# A two-helix minibinder on a SnoaL-like domain

The target is a SnoaL-like domain-containing protein, and the site is a face of its beta sheet together with neighbouring loops. The binder lays two helices across that face. Structures and binding effects alike are evaluated in silico here, and nothing is measured.

The target sequence: MDPKAEAEDIHQRREGKTSKSTAANNKAIVLEAIETLFNKRDYAAAERFWSPNYIQHSAHIAPGRDGLFGLVKSPPDTLNYEHDMIVAEGNLVIVHGRFSGSGAPTSWIAADILVMEEGVLAEHWDDTQDEATSVQSKSGNPMFGSSFPG

The starting binder: HSSRLSPAERAQLRSLMEMFQRQFERLQRMLEQAPDGDNPELQRAYRLVYRAYQALRREFEERLARQ

Here is the predicted structure of the unmutated complex.
């Protein structure tokens, strides 16, 4: 056994385990942040989840925490977010979910990439699509859950 | 093997893959338009999005392996 190759293999396994532990924590933080901001609209409590230097790459969200919180304050109090999948590895989190109750005619299906730094959300990319009805769907499969919107 | 995923999992995967495709296409266009073809901040963004894509792939591969 090459000692250098063995050392590198041990190092890689250790980093993998540490990343999975960090990934589990990061998933929990993201879910709590989303719930606090989008569903509870507790802006004071939500501030601690986002970096003061938060970087936004979304085309429809203004920069920083102020841009994100401002976006959430605009819709009616019926705005609700629910996730159906969350994946994390190291400092990255990917979440898939649905925004409903915005006052718009359709819900939005959102896919989000989040970069975590020291337990807070530091950087974000997203994509959103209108939730397709069964008539609109080319695939015949709902975009969220097991049924099409009514 | 994506046919063995639940309908909800197939919808999740499709949405996420479409997002990654759009982000990669946007970043590639921005890199092609860079004055000398080298932009460290855009390259960092591309690598982050690619790492996220790889994490998604591994998650679905692991789910299929458990079935």
């Amino acid at each position: 056994m090459d000692p250098k190759a063995e050392a590198e293999d041990i190092h890689q396994r250790r980093e993998g385990k540490t990343s999975k532990s960090t990934a589990a924590n990061n998933k929990a933080i993201v879910l709590e942040a989303i719930e606090t901001l989008f569903n509870k609209r507790d802006y004071a409590a939500a501030e601690r989840f986002w970096s003061p230097n938060y970087i936004q790459h979304s085309a429809h969200i203004a920069p920083g925490r102020d841009g994100l919180f401002g976006l959430v304050k605009s819709p009616p109090d019926t705005l609700n977010y629910e996730h159906d999948m969350i994946v994390a590895e190291g400092n990255l989190v990917i979440v898939h979910g649905r925004f409903s109750g915005s006052g718009a005619p359709t819900s939005w299906i959102a896919a989000d990439i989040l970069v975590m730094e020291e337990g807070v959300l530091a950087e974000h990319w997203d994509d959103t699509q209108d939730e397709a009805t069964s008539v609109q769907s080319k695939s015949g499969n709902p975009m969220f859950g097991s049924s099409f919107p009514g | 093997h994506s046919s063995r995923l639940s309908p909800a999992e197939r919808a999740q995967l499709r949405s996420l893959m479409e997002m990654f495709q759009r982000q990669f296409e946007r970043l590639q266009r921005m890199l092609e338009q860079a004055p000398d073809g080298d932009n460290p901040e855009l390259q960092r963004a591309y690598r982050l999005v690619y790492r996220a894509y790889q994490a998604l792939r591994r998650e679905f591969e692991e789910r299929l392996a458990r079935q």

The binder has 67 residues, so every higher number below belongs to the target. Each candidate adds one mutation to the running best, which at first is the starting binder.

## Helix 2 beside Val87 and Glu89

Is complex formation with the target favoured or disfavoured by Glu59Ile? The prediction is that it is strongly disfavoured. The binder's Glu59 rests against the target's Val87, and with isoleucine the model finds no reliable placement for the binder. A hydrophobic partner for valine sounds attractive, but this position may need a polar tip, or may not accommodate a branch so close to the helix backbone.

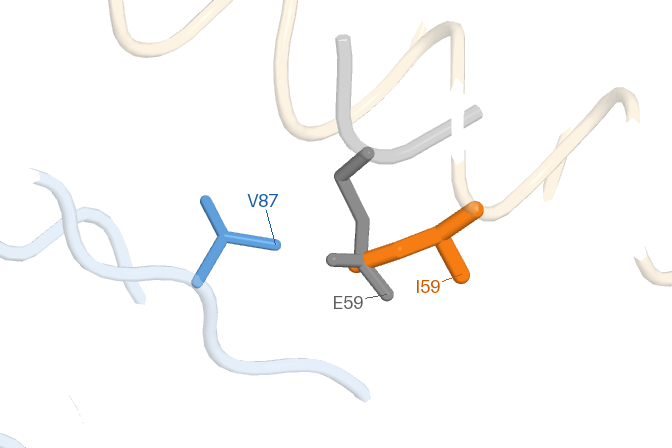
Glu59Ile near the target's Val87, with the old side chain in gray, the new one in orange and target residues in blue. These views use one predicted model apiece and draw its polar contacts as dashes; the text follows the consensus of the predictions, so the two can differ.

What's the binding verdict on Ala55Phe? Unfavourable: weaker binding is predicted. Ala55, a turn earlier on helix 2, lies against the target's Glu89, whereas the phenylalanine candidate has no dependable pose. A large ring probably needs more room than the methyl group it replaces, and a carboxylate makes a poor neighbour for it.

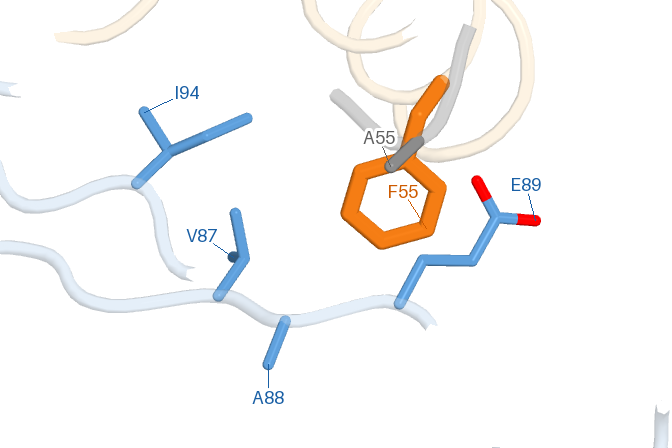
Ala55Phe with the target's Val87, Ala88, Glu89 and Ile94.

## Helix 1 and the middle of the interface

Is Leu16Lys worth making? Probably not, since binding is predicted to fall steeply. Leu16 on helix 1 packs against the target's Met85 and His96, and with lysine the binding mode becomes uncertain. The likely cost is burying a charge, stripped of its water, where a nonpolar side chain sat comfortably.

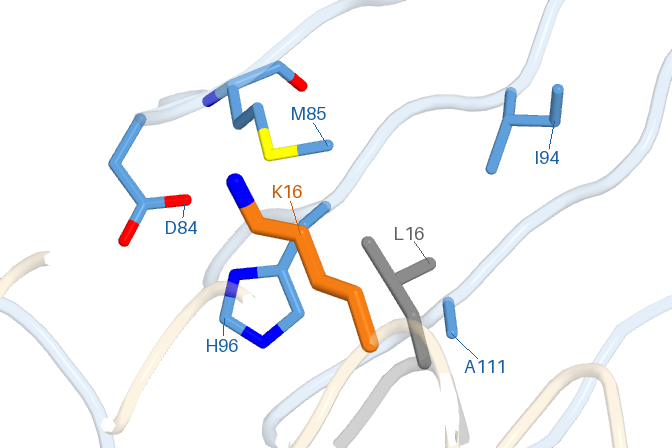
Leu16Lys, laid onto the earlier design's pose, with the target's Met85, Ile94, His96 and Ala111.

Is Gln28Glu harmful or helpful to the complex? Helpful, by the model's estimate. Neither residue at this helix 1 position keeps a lasting contact with the target, so the interface offers no explanation. Glutamate might steady the helix by pairing with nearby binder arginines, though that is conjecture. This candidate becomes the running best.

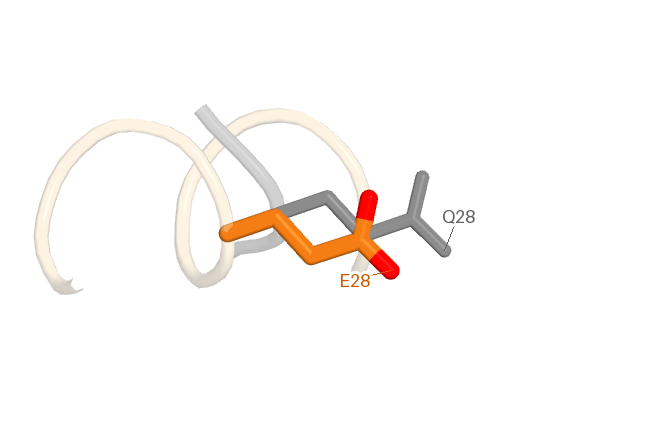
Gln28Glu, with no target residue near enough to draw.

Does Gln23His weaken or strengthen binding? It is predicted to weaken it greatly. Gln23 on helix 1 leans on the target's Trp125 and hydrogen-bonds to the backbone of Asp126. With histidine, no trustworthy pose emerges. Both side chains can form hydrogen bonds, but a flexible amide may suit this spot better than a shorter, stiffer ring.

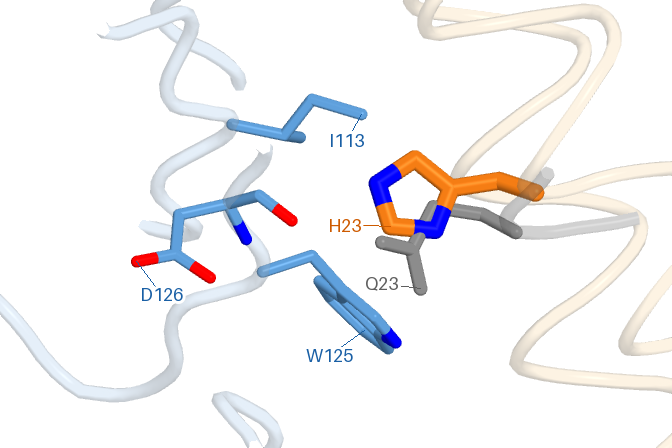
Gln23His with the target's Ile113, Trp125 and Asp126.

Would Gln12His disrupt binding? Yes, severe disruption is predicted. Gln12, early in helix 1, packs on the target's Asp84 and Met85 and hydrogen-bonds to the backbone of Asp84. The histidine candidate cannot be placed with confidence. Backbone groups have little freedom to move toward a partner, so the reach of glutamine plausibly matters.

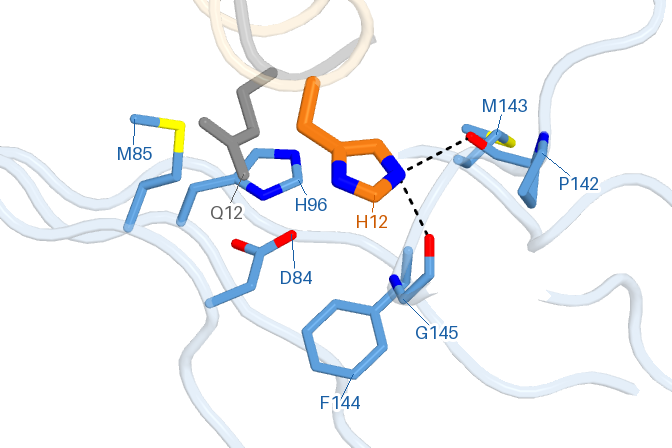
Gln12His with the target's Asp84, Met85, His96 and the loop from Pro142 to Gly145.

## Both helices around Ile113 and Trp125

Does Leu42Ala favour or disfavour complex formation? The calculation favours it strongly. Position 42, on helix 2, has no persistent contact with the target before or after, yet the binder's Met19 now also packs against the target's Asp112. Alanine is a good helix former, and removing the leucine may let the helices settle differently, although one new contact hardly accounts for so large a gain. The running best now carries both Gln28Glu and Leu42Ala.

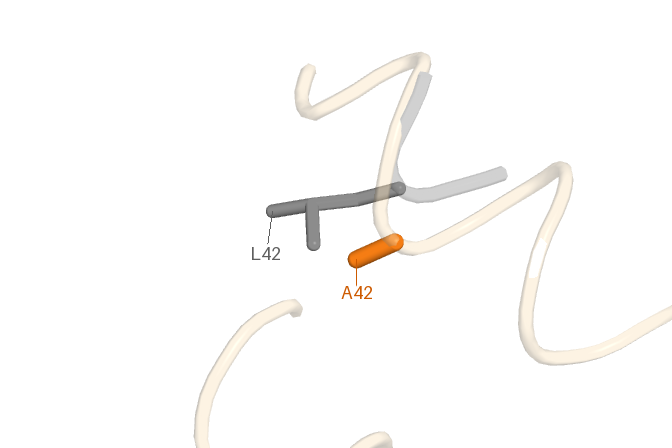
Leu42Ala, with no target residue close enough to be shown.

What is the verdict on Phe20Leu? Unfavourable, with much weaker binding expected. Phe20 on helix 1 packs against the target's Ile113, which leucine only grazes. Other contacts go too: the hydrogen bond from the binder's Glu18 to Gln129, and the packing of Met19 on Asp112 and Gln23 on Trp125. Being hydrophobic seems insufficient here; the bulk of the ring may help seat this whole stretch of helix.

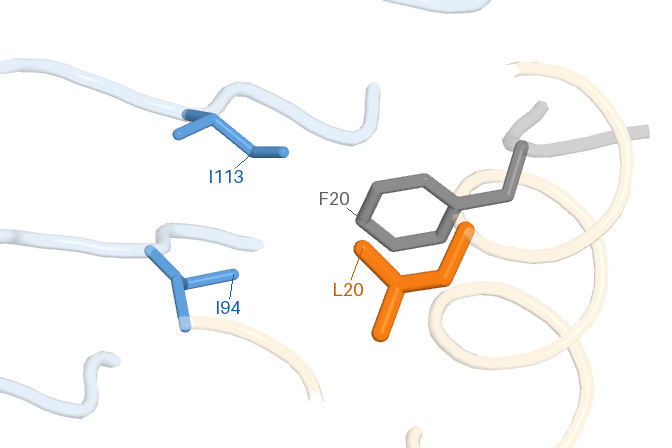
Phe20Leu with the target's Ile94 and Ile113.

How about Ala52Val: is it worth it? Probably not; a large drop in binding is predicted. Ala52 on helix 2 fits against the target's Ile94 and Ile113, and valine leaves the model unsure where the binder sits. The two isoleucines appear to leave room for little more than a methyl group, so extra bulk could prop the helix off the sheet.

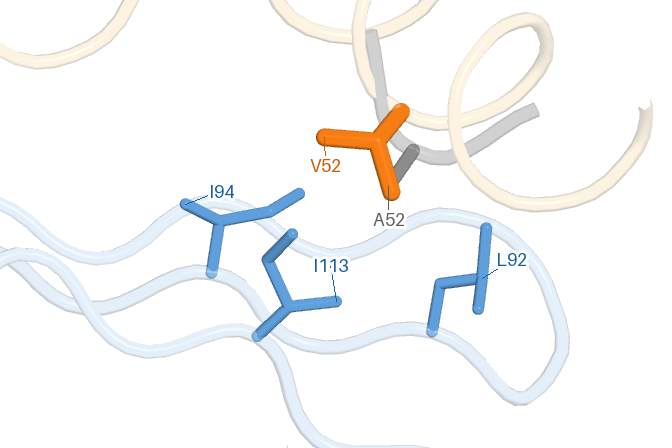
Ala52Val with the target's Leu92, Ile94 and Ile113.

Is Gln23His harmful or helpful now that the running best includes Leu42Ala? Harmful in the prediction, though less drastically than before. This time histidine keeps both of glutamine's interactions, the packing on the target's Trp125 and the hydrogen bond to the Asp126 backbone. The contacts therefore do not explain the loss. Perhaps the ring makes them with poorer geometry.

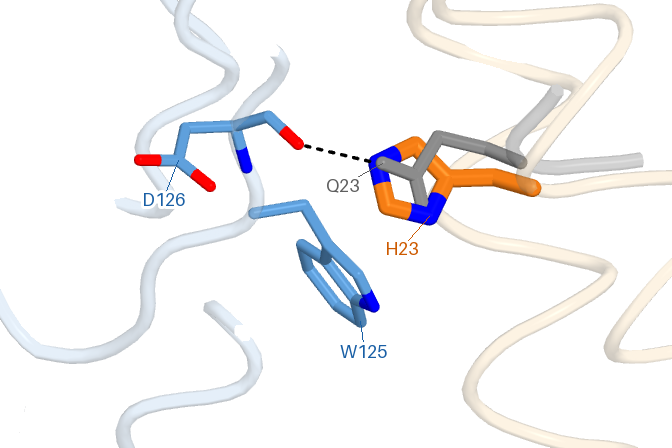
Gln23His with the target's Trp125 and Asp126.

Does Ser15Gly weaken or strengthen binding? Neither: predicted binding holds about steady. Ser15 on helix 1 hydrogen-bonds to the target's His96, while glycine merely brushes His96 and Ala111. Elsewhere, the binder's Pro7 gains a contact with the target's Ser146. The hydrogen bond seems dispensable, or the new contact offsets it. The running best keeps serine.

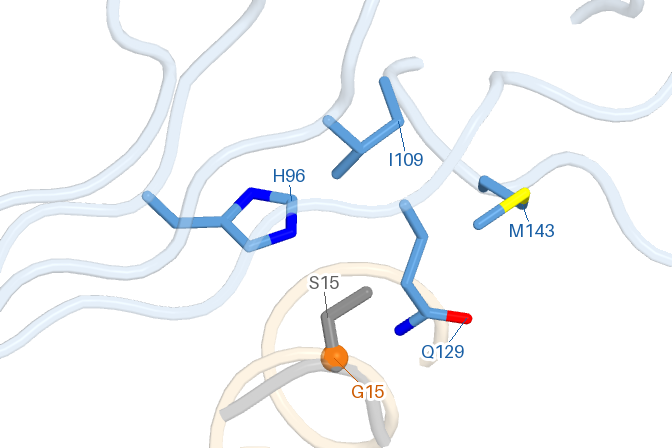
Ser15Gly with the target's His96, Ile109, Gln129 and Met143.

Would Leu48Ile disrupt binding? No, modelled binding looks essentially undisturbed. Both side chains pack from helix 2 against the target's Trp125. They have the same size and nonpolar character, and the broad indole ring seems to accept either shape. With nothing gained, leucine stays.

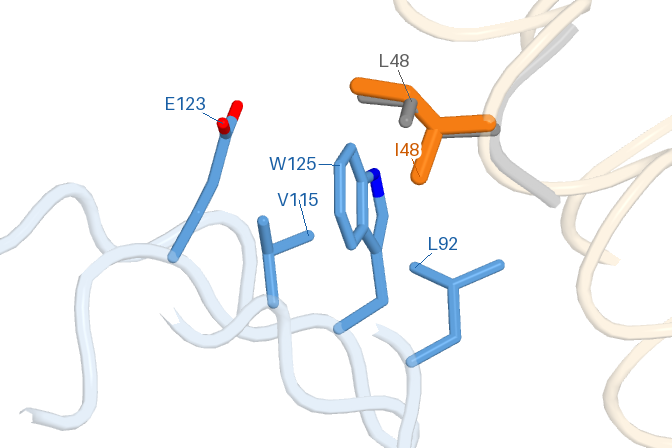
Leu48Ile with the target's Leu92, Val115, Glu123 and Trp125.

## The Met85 side and the neighbouring core

Is complex formation favoured or disfavoured by Gln12His on the present running best? Strongly disfavoured, the model says. Histidine still hydrogen-bonds to the target's Asp84, packs on Asp84, Met85 and His96, and even reaches Phe144. But glutamine's bond to the Asp84 backbone is gone, as are the binder's contacts from Ala11 to Met143, Glu18 to Gln129 and Met19 to Asp112. That backbone bond may hold helix 1 in register, and extra packing does not appear to replace it.

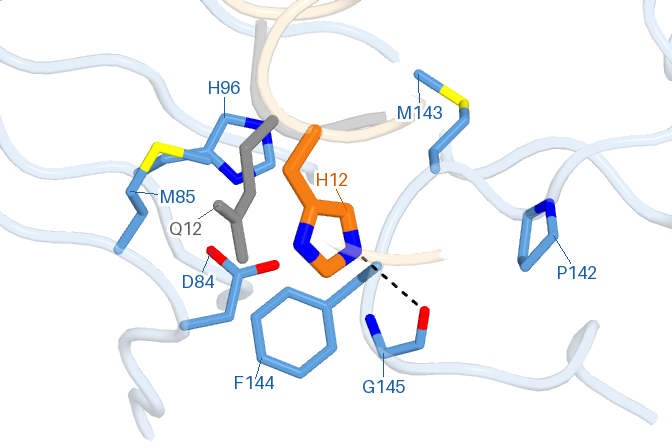
Gln12His with the target's Asp84, Met85, His96 and Phe144.

What's the binding verdict on Arg63Phe? Unfavourable: far weaker binding is predicted. Arg63, near the end of helix 2, only just meets the target's Met85, and phenylalanine makes no lasting contact. The losses appear on helix 1, where Ala11 leaves Met143, Leu16 leaves Ala111 and Glu18 loses its hydrogen bond to Gln129. This suggests an indirect role for the arginine, perhaps in positioning the helices.

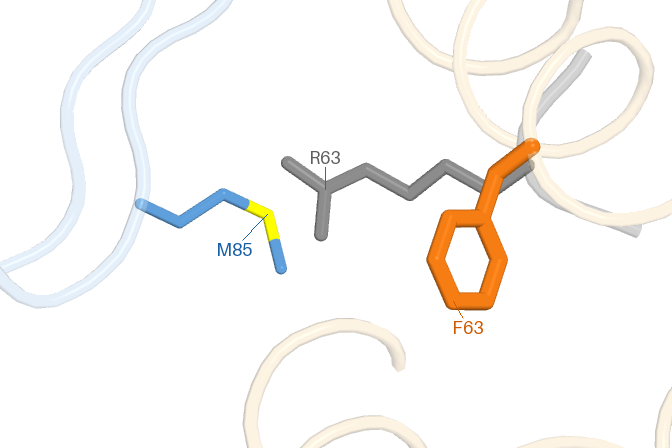
Arg63Phe beside the target's Met85.

Would Ala52Leu be worth trying? Probably not, as binding is expected to fall sharply. Alanine's packing on the target's Ile94 and Ile113 gives way to an uncertain pose, just as with valine. Leucine suits helices well and lacks valine's branch next to the backbone, so size is the likeliest problem they share.

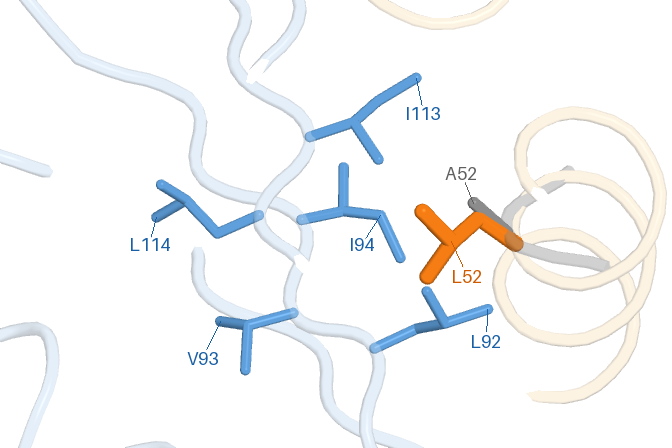
Ala52Leu, laid onto the earlier design's pose, with the target's Leu92, Ile94 and Ile113.

## The rim of the site

Is Arg14Glu harmful or helpful to the complex? It is predicted to be harmful. Arg14 on helix 1 has no stable contact with the target, and glutamate adds only a glancing one with the target's Ser139. That does little to explain the result. The site has several acidic residues, so giving up a positive charge could cost some attraction at a distance.

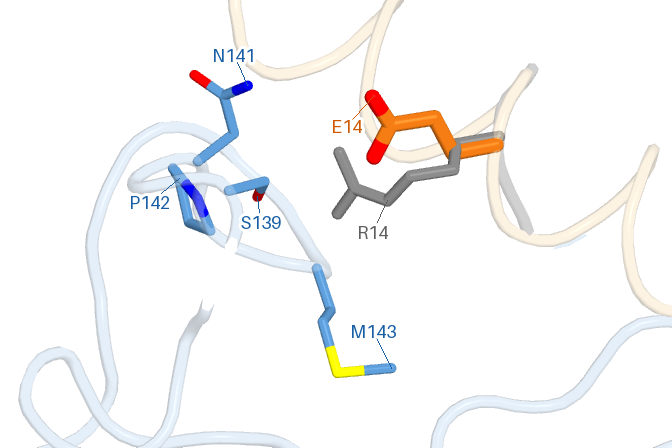
Arg14Glu with the target's Ser139, Asn141, Pro142 and Met143.

Does Arg14Gln weaken or strengthen binding? It weakens the computed binding. Where arginine held no contact, glutamine lightly touches the target's Asn141. Since a neutral replacement also loses ground, repulsion of glutamate cannot be the whole story. Losing the arginine itself seems to matter, whether for its charge or for its support of the helix.

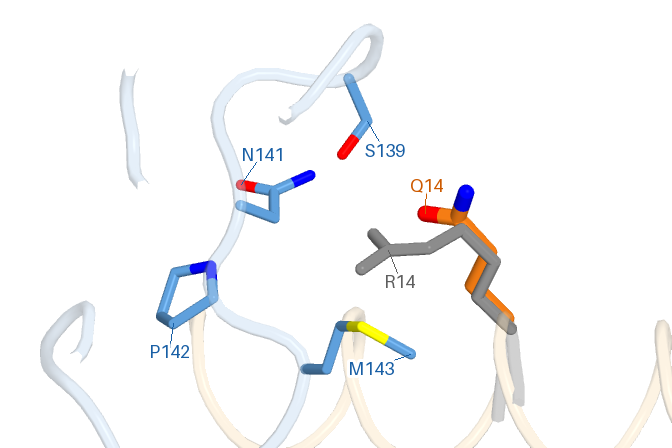
Arg14Gln with the target's Ser139, Asn141, Pro142 and Met143.

Would Glu59His disrupt binding? No, the prediction is about unchanged. Histidine packs on the target's Val87 as glutamate does, and the binder's Leu56 picks up a contact with Met85. A negative charge thus seems unnecessary here. Unlike isoleucine, both tolerated residues are polar and unbranched next to the backbone, and either property could be the reason. The running best retains glutamate.

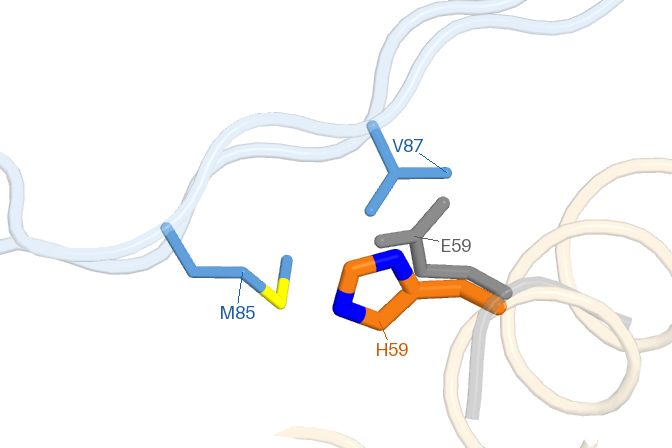
Glu59His with the target's Met85 and Val87.

Does Arg63Glu favour or disfavour complex formation? It is predicted to disfavour it heavily. Arginine's faint contact with the target's Met85 disappears. The binder's Phe20 gains packing on Ile94, but Ala11 loses Met143, and Gln12 loses both its packing on His96 and its bond to the Asp84 backbone. An acid and an aromatic ring both unsettle helix 1 from this position, which points to something arginine supplies, possibly its long, positively charged side chain.

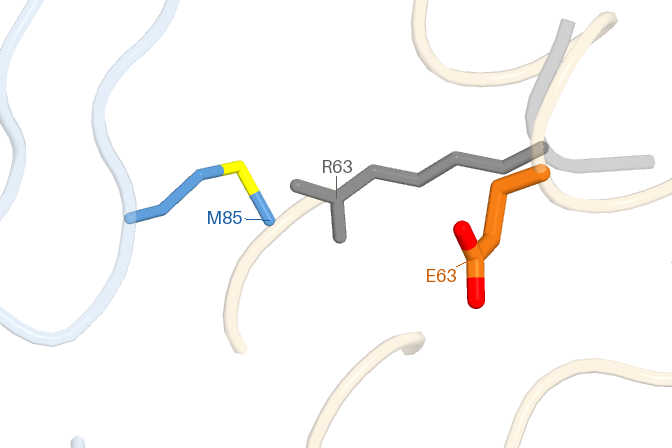
Arg63Glu beside the target's Met85.

## What the target asks of a binder

The best design overall carries Gln28Glu and Leu42Ala. It is predicted to bind far better than the starting binder, with a confidently modelled interface, although neither mutation makes a steady contact with the target.

Its sequence: HSSRLSPAERAQLRSLMEMFQRQFERLERMLEQAPDGDNPEAQRAYRLVYRAYQALRREFEERLARQ

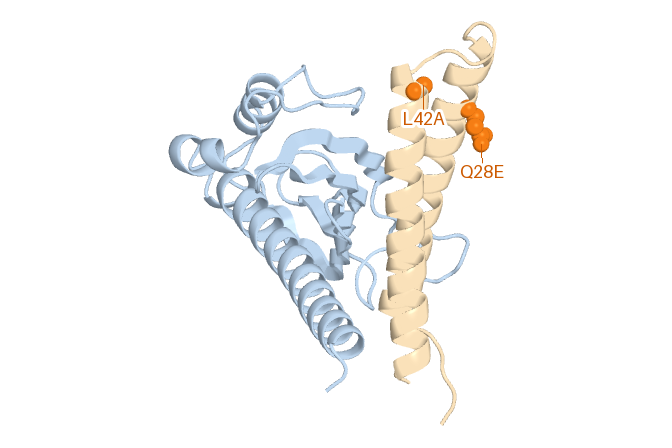
The whole final complex, with the target in pale blue, the binder in pale orange and the side chains that differ from the start as orange spheres.

The predictions favour a nonpolar core with closely matched sizes: leucine at binder position 16, a full aromatic ring at 20 against the target's Ile113, and a small alanine at 52 against Ile94 and Ile113. Alanine is also preferred to phenylalanine at 55, while position 48 accepts leucine or isoleucine on Trp125. On either side of that core, they favour glutamines at 12 and 23, which reach the target's backbone at Asp84 and Asp126.

The modelled interface also includes packing by the binder's Met19, Val49 and Phe60, and salt bridges from its Arg22, Arg44 and Arg58 to the target's Asp127, Glu123 and Glu89. No candidate tests these directly. Position 15 tolerates glycine, and 59 takes glutamate or histidine. Away from the close contacts, the predictions favour glutamate at 28, alanine at 42 and arginine at both 14 and 63.

The changes they discourage are a charge at 16, a smaller side chain at 20, added bulk at 52 or 55, histidine at 12 or 23, isoleucine at 59, and replacing an arginine merely because it makes little contact with the target.